Engineer: The target is a four helix bundle protein from an unclassified member of the Chloroflexota; the sequence may be one domain of it. The binder is a nanobody. Residues are numbered sequentially along each chain as shown.

Target: MPFRFEGLEIWHKAREFSAHIYEVTAKFPQHELYGLANQMNRASNAVALLIAEGAGLDTNALFNHRLGLAVGETFEVVSGSFLALDRKYLTAEKQAEIYEWGDELARKINAFRNTLR

Starting nanobody: DVQLVESGGGLVQPGGSLRLSCAASESFFSNKAAAWYRQGPGEQRELVAVILSINIAQYADSVKGRFTISRDNAKNMVYLLMSNLRPEDTAVYYCNRIRSDPWGQGTQVTVSS

Modelled complex:
Amino acid sequence: MPFRFEGLEIWHKAREFSAHIYEVTAKFPQHELYGLANQMNRASNAVALLIAEGAGLDTNALFNHRLGLAVGETFEVVSGSFLALDRKYLTAEKQAEIYEWGDELARKINAFRNTLR
Amino acid sequence: DVQLVESGGGLVQPGGSLRLSCAASESFFSNKAAAWYRQGPGEQRELVAVILSINIAQYADSVKGRFTISRDNAKNMVYLLMSNLRPEDTAVYYCNRIRSDPWGQGTQVTVSS
Repeated sequence: MPFRFEGLEIWHKAREFSAHIYEVTAKFPQHELYGLANQMNRASNAVALLIAEGAGLDTNALFNHRLGLAVGETFEVVSGSFLALDRKYLTAEKQAEIYEWGDELARKINAFRNTLR
Repeated sequence: DVQLVESGGGLVQPGGSLRLSCAASESFFSNKAAAWYRQGPGEQRELVAVILSINIAQYADSVKGRFTISRDNAKNMVYLLMSNLRPEDTAVYYCNRIRSDPWGQGTQVTVSS
């Protein structure tokens, strides 16, 4: 029997988002390995992990709260992409891509949250 | 069936200006970044400018301060105002969303004395 979170589109989208962020941050300068790269990687992972954790909680209210935290982590990744752009660690095209992916993921998570109310 | 139609290109002298227009199928750019790319002879297509859905614009270093991207979401149009043009700006210019297919035919910009 699969885990409940395996059936959630938002969980699969969060996995894709995290994988993409890791590809991007792998190209950051070495001195950011435990700095901005680490912070963006951690936040991107937290999106998927919070969704999975929430799916295992006892109530829709508890699930919804975890999903709100996942949206916050998505915003943190997008904010990090602006900081990376400022430092020229990525191109304008790549930053726009991350922005759109994060916006879409946050919208999908929030749409799912509405179904819990 | 997405259609992208670039227009406004032409022959212009160095220092001149052109305004490119991009007409897209209904809703193509809704809530998406819009971008202009260019491809010179024998070169790969490169990003020139991008404008996010919230109207924040970013530019390639080679055109910063000379080019301005803008959008009209109601008309599903994207524009590129090019000023102080240089011979190295000679290329076919294309509009699109980020890393998206299909591509239009583009519009030729030639900067020559």

Every structure and every outcome we discuss here is a model's prediction; none has been measured in an experiment.

Engineer: The starting nanobody is the current lead. The first design makes two edits, N31I + I98G. N31, in CDR1, only grazes the target's R107. I98, in CDR3, rests against the target's E93, A96 and E97. Does N31I + I98G weaken binding?

Analyst: Yes, it is predicted to, so the current lead stays as it was. The model doesn't settle on a trustworthy placement for this variant, so there are no new contacts to read. One plausible reason is that glycine at 98 removes the whole side chain and makes the loop more flexible. The two edits came together, so neither can be blamed alone.

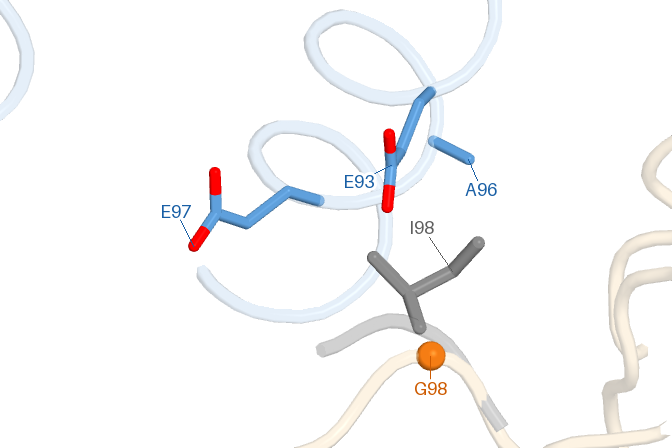
I98G laid onto the earlier design's pose, with the old side chain in gray, the new residue in orange and the target's E93, A96 and E97 in blue. In every panel, a dashed line is a polar contact in that particular model; a bond that most other predictions lack is treated as absent in the text.

Engineer: Next is V50W + L52E, both in CDR2. V50 sits against the target's A92, and L52 against its F82, A96 and Y99. What's the effect on binding to the target?

Analyst: Negative, by prediction, and the lead is unchanged. Again the modelled placement is too uncertain to give new contacts. L52 sits among largely nonpolar side chains, and glutamate would bring a negative charge there, which probably costs binding. V50W may contribute too; this design can't separate them.

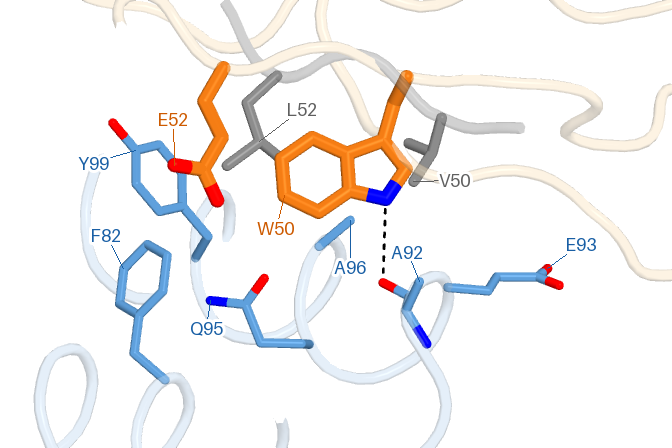
V50W and L52E, shown with the target's F82, A92, E93, Q95, A96 and Y99.

Engineer: Now I54V + I98K. I54, in CDR2, lies against the target's Y99, and I98 still covers E93, A96 and E97. Does this pair make the binder–target association less stable?

Analyst: No, stability is predicted to be about the same, and the lead is kept without these edits. V54 only brushes Y99, and K98 only brushes E93. The binder's R99 also loses its salt bridge with the target's E97, along with its closeness to the like-charged K94. So contacts are lost without a predicted penalty. Perhaps a positive lysine near the acidic E93 makes up for some of them, but the contacts don't settle it.

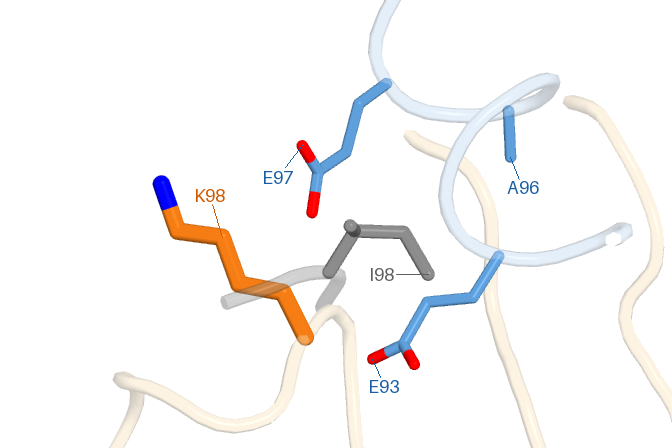
I98K, shown with the target's E93, A96 and E97.

Engineer: Back to CDR2 with L52Y + S53W. L52 has its contacts with F82, A96 and Y99, while S53 just grazes Y99. Is binding lower or higher after these edits?

Analyst: Lower, according to the model, so the lead stands. No placement is convincing enough to list new contacts. Both new side chains are large and aromatic, and a likely explanation is that they are too bulky for this part of the interface. Which one does more harm is unknown.

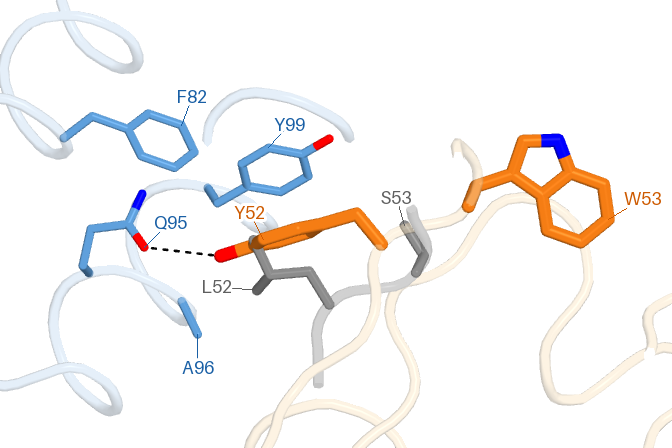
L52Y and S53W, shown with the target's F82, Q95, A96 and Y99.

Engineer: The next design is K32R + Q58N. K32, in CDR1, barely reaches the target's E100. Q58, in CDR2, rests against L85 and A92. Does this variant bind more tightly than the current lead?

Analyst: Yes, it is predicted to bind more tightly, and it becomes the current lead. R32 now lies against E100 and forms a salt bridge with it. N58 keeps L85 but gives up A92, as might be expected of a shorter side chain. The new pairing of opposite charges at E100 is the likelier source of the gain, though the edits weren't tested apart.

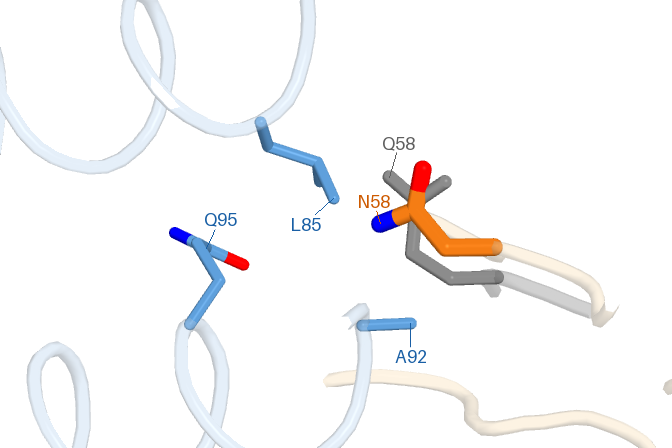
Q58N, shown with the target's L85, A92 and Q95.

Engineer: With R32 and N58 in place, the next edits are S53K + N55G, both in CDR2. S53 grazes Y99, and N55 has no steady contact with the target. How do they alter the way the binder recognises the target?

Analyst: Recognition is predicted to improve, and both edits are carried forward. K53 forms a salt bridge with the target's D103. G55 still touches nothing steadily, and the neighbouring I54 loses its contact with Y99. The lysine's new charge pairing is the most visible reason for the gain, but a contribution from G55 can't be excluded.

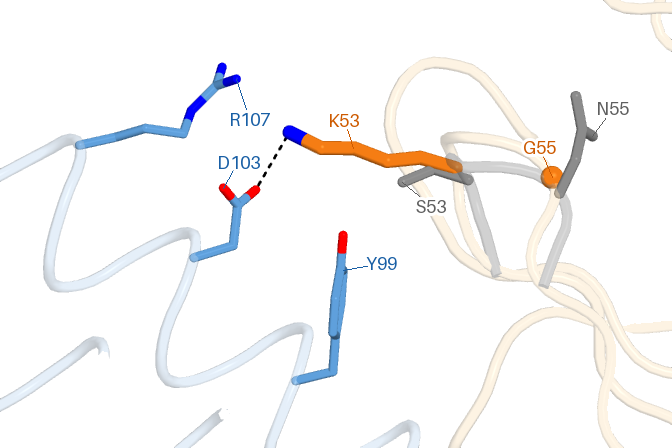
S53K and N55G, shown with the target's Y99, D103 and R107.

Engineer: Now A33R + L52G. A33, in CDR1, makes a hydrogen bond to E100 through its backbone and also lies against that residue. L52 holds its place against F82, A96 and Y99. Does A33R + L52G weaken binding?

Analyst: Yes, and by a large margin in the predictions. The lead is unchanged. The model gives no dependable placement, so the new contacts are unknown. L52G strips away a nonpolar side chain that had nonpolar partners, which probably hurts. Arginine is also far larger than the alanine it replaces, and the design doesn't show how the damage is shared.

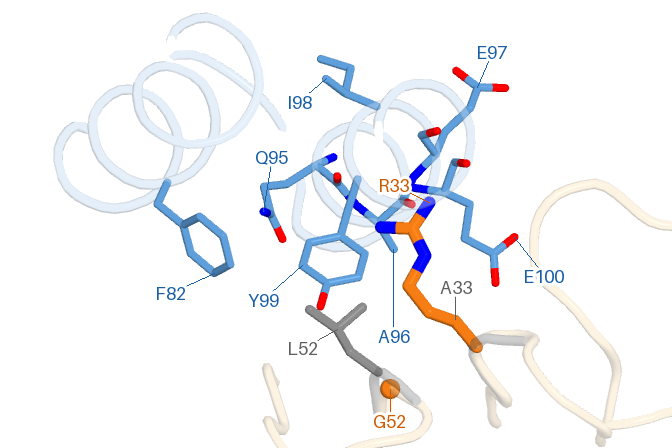
A33R and L52G laid onto the earlier design's pose, with the target's F82, Q95, A96, E97, I98, Y99 and E100.

Engineer: Next, N58Y + I98Y. N58 rests against L85, and the binder's I98 against E93, A96 and E97. What's the effect?

Analyst: Negative, and strongly so by prediction; neither edit is kept. Once more the placement is too unsure to read. Two bulky rings replace smaller side chains at the interface, so crowding is a reasonable guess, with no way to assign it to one position.

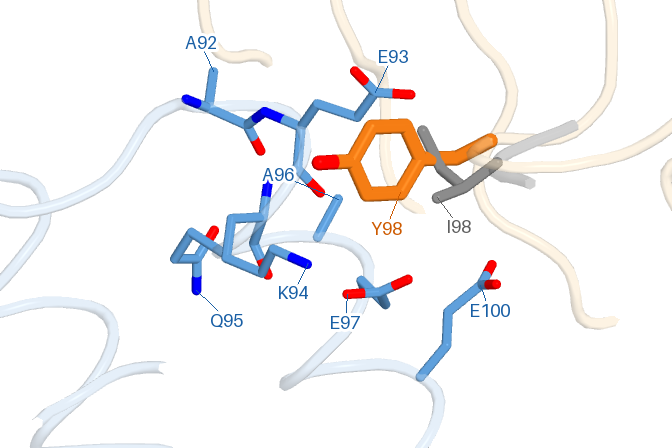
I98Y laid onto the earlier design's pose, with the target's A92, E93, K94, Q95, A96, E97 and E100.

Engineer: A single edit this time, I54G in CDR2. In the current lead, I54 has no steady contact with the target. Does I54G make the association less stable?

Analyst: No, the association is predicted to become much more stable, and I54G joins the lead. Being a lone edit, it gets the credit. G54 only brushes Y99, so the contacts don't explain so large a gain. One possibility is that the loop benefits from losing a greasy side chain that had no steady partner.

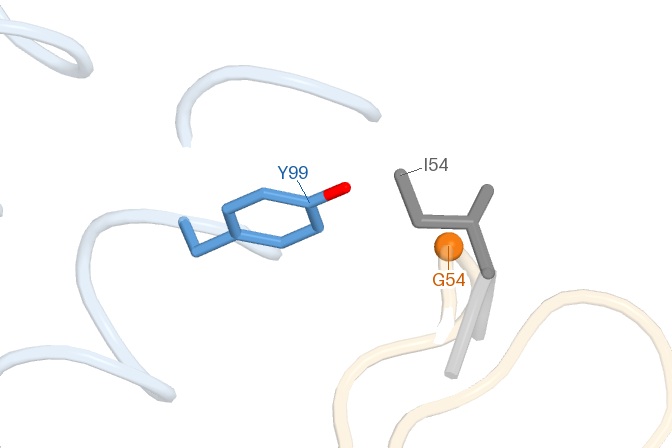
I54G, shown with the target's Y99.

Engineer: Then R32Q + R99Q. R32 has its salt bridge with E100. R99, in CDR3, lies against E97 and forms a salt bridge with it, while sitting close to the like-charged K94. Is binding lower or higher?

Analyst: Much lower, as predicted, and the lead keeps both arginines. Q32 merely grazes E100. Q99 still lies against E97 and hydrogen-bonds to it. Glutamine is neutral, so both salt bridges are gone, and that loss of charge pairing is the likely reason. How much each position matters can't be told from this pair.

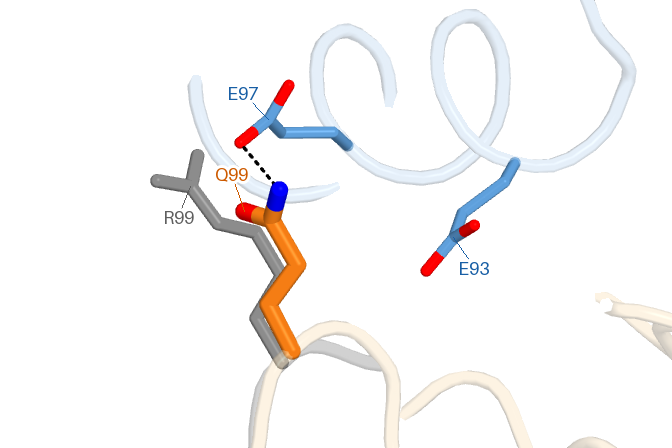
R99Q, shown with the target's E93 and E97.

Engineer: Two threonines in CDR2 come next, V50T + N58T. V50 now sits against A92 and A96, and N58 against L85. Does this variant bind more tightly than the current lead?

Analyst: No; binding is predicted to be far weaker, and the lead remains. T50 keeps A92 but loses A96. T58 trades L85 for A92, and R99 no longer rests against E97. Threonine is more polar than valine, which may suit the alanines less well, but the edit at 58 is tangled up in the same result.

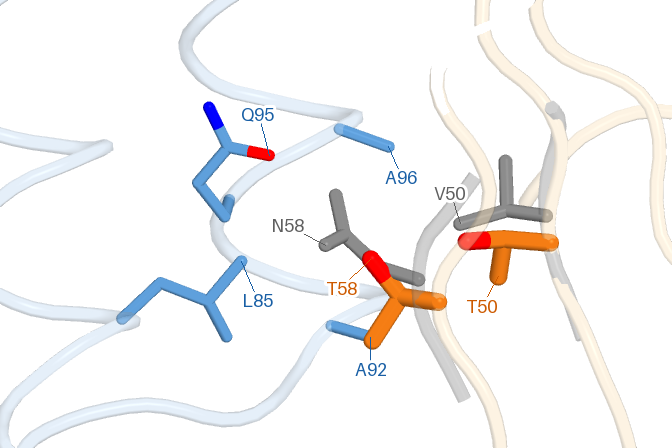
V50T and N58T, shown with the target's L85, A92, Q95 and A96.

Engineer: The following design is R32Y + Y59R. R32 pairs with E100, and Y59, in CDR2, just brushes A92. How do the edits alter the way the binder recognises the target?

Analyst: Recognition is predicted to worsen greatly, so neither is adopted. Y32 still lies against E100, but without a salt bridge, and R59 has no steady contact. Tyrosine offers size and a ring but no positive charge to pair with E100, which probably matters here. Y59R may add to the loss.

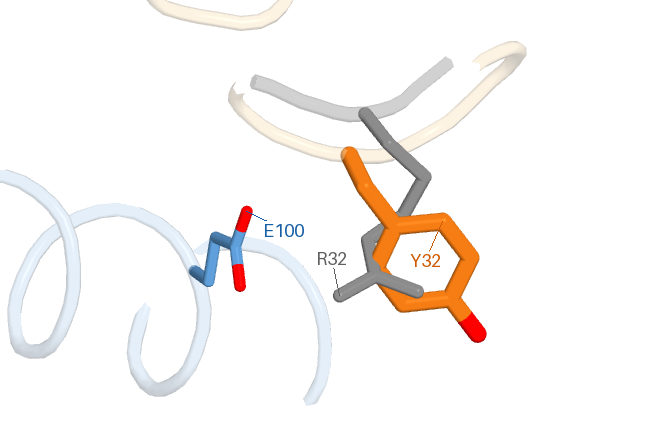
R32Y, shown with the target's E100.

Engineer: Now R32E + A33N, side by side in CDR1. R32 has the salt bridge with E100, and A33 has its backbone hydrogen bond to the same residue. Does R32E + A33N weaken binding?

Analyst: Yes, severely, by prediction, and the lead holds. E32 puts a negative charge close to the negative E100, and that repulsion is the likeliest reason. N33 does hydrogen-bond to E100 and lie against it. Elsewhere, the binder's Y37 loses its hydrogen bond to E93, V50 its contact with A92, and D61 its salt bridge with the target's K88. The two edits aren't separated.

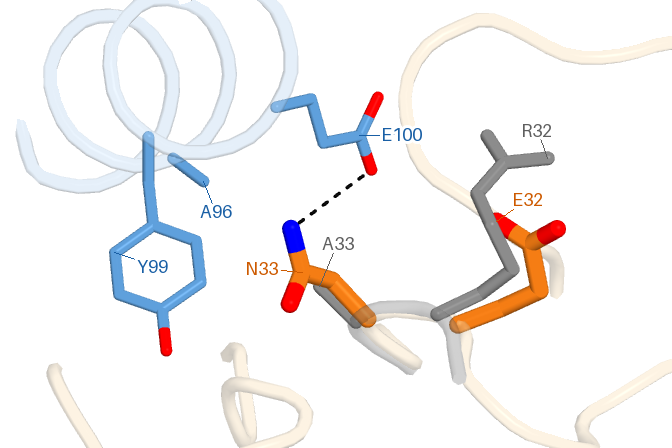
R32E and A33N, shown with the target's A96, Y99 and E100.

Engineer: Another single edit, K53P. K53 forms the salt bridge with D103, though it also sits near the like-charged R107. What's the effect on binding?

Analyst: Negative, in the model's view, so K53 stays. P53 rests against Y99 instead, but an uncharged proline can't replace the salt bridge with D103. That is the probable cause, and no other edit clouds the comparison.

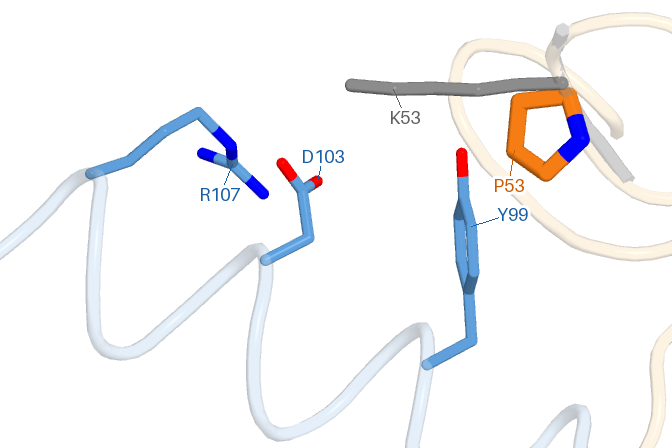
K53P, shown with the target's Y99, D103 and R107.

Engineer: R99H, also on its own. R99 lies against E97 and forms a salt bridge with it, with K94's like charge nearby. Does the edit make the association less stable?

Analyst: No, stability is predicted to be about the same, and the lead keeps R99. H99 still lies against E97 and hydrogen-bonds to it. The salt bridge goes, but so does the closeness to K94, and those two changes may roughly cancel.

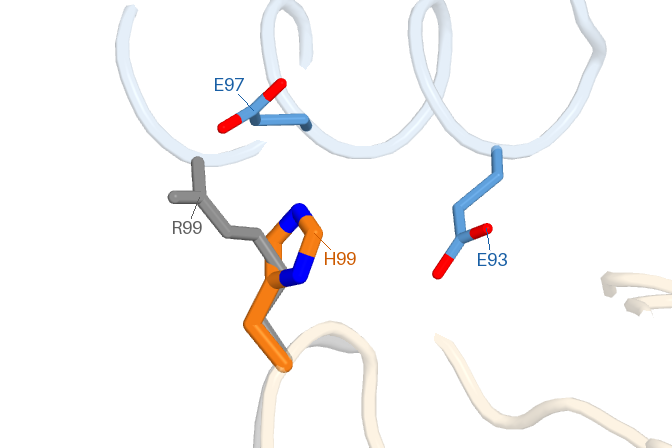
R99H, shown with the target's E93 and E97.

Engineer: And R32I + N58Q? R32 pairs with E100, and N58 rests against L85. Is binding lower or higher?

Analyst: Far lower, by prediction, and neither edit is taken. I32 lies against E100 and Q58 against L85, while V50 loses A92. Isoleucine has no charge to offer E100, the likely weak point, although N58Q could also contribute.

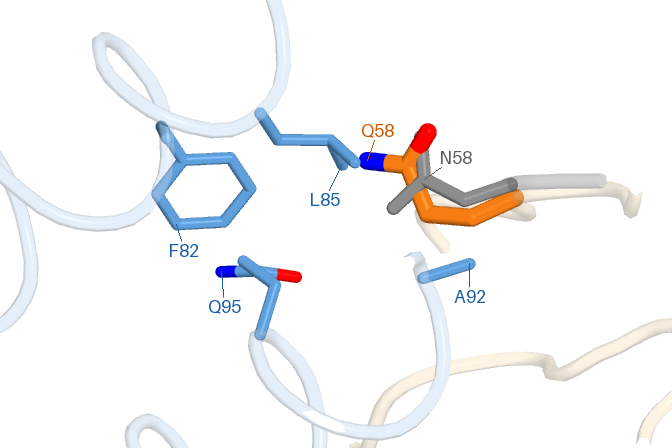
N58Q, shown with the target's F82, L85, A92 and Q95.

Engineer: Which design is the overall best?

Analyst: The one carrying K32R + Q58N + S53K + N55G + I54G, predicted to bind far better than the starting nanobody.

Final nanobody: DVQLVESGGGLVQPGGSLRLSCAASESFFSNRAAAWYRQGPGEQRELVAVILKGGIANYADSVKGRFTISRDNAKNMVYLLMSNLRPEDTAVYYCNRIRSDPWGQGTQVTVSS

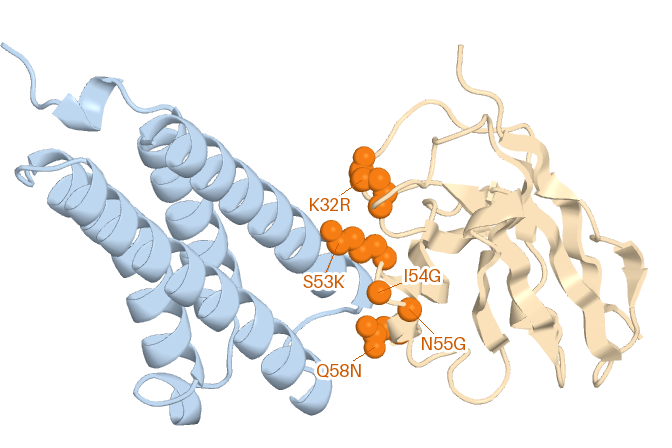
The whole final complex, with the target in pale blue, the binder in pale orange and the side chains that differ from the start as orange spheres.

Engineer: So what does this target want from a binder?

Analyst: The predictions favor positive charge facing its acidic residues, and small or nonpolar side chains between them. At 32, arginine pairs with E100; glutamine, tyrosine, glutamate and isoleucine all did far worse, though always alongside a second edit. At 53, lysine pairs with D103, and replacing it with proline alone costs predicted binding. R99 pairs with E97, but histidine does about as well, so that salt bridge looks less essential.

In the middle, leucine at 52 suits F82, A96 and Y99; glutamate, tyrosine and glycine there all came in losing pairs. Valine at 50 suits A92 and A96, where tryptophan and threonine fared no better. Keep 33 small: its backbone bonds to E100, and designs with arginine or asparagine there lost heavily. Asparagine at 58 rests against L85, and designs replacing it with tyrosine, threonine or glutamine fell well behind.

At 98, isoleucine is a sound default. Lysine was tolerated in a pair, while designs with glycine or tyrosine lost. At 54, glycine is strongly favored over isoleucine, for reasons the contacts don't show.

What to avoid, then, is negative charge near E100, bulky rings in CDR2, and giving up the charge pairs at 32 and 53. Where edits came in pairs, treat the lesson as a lead to test singly.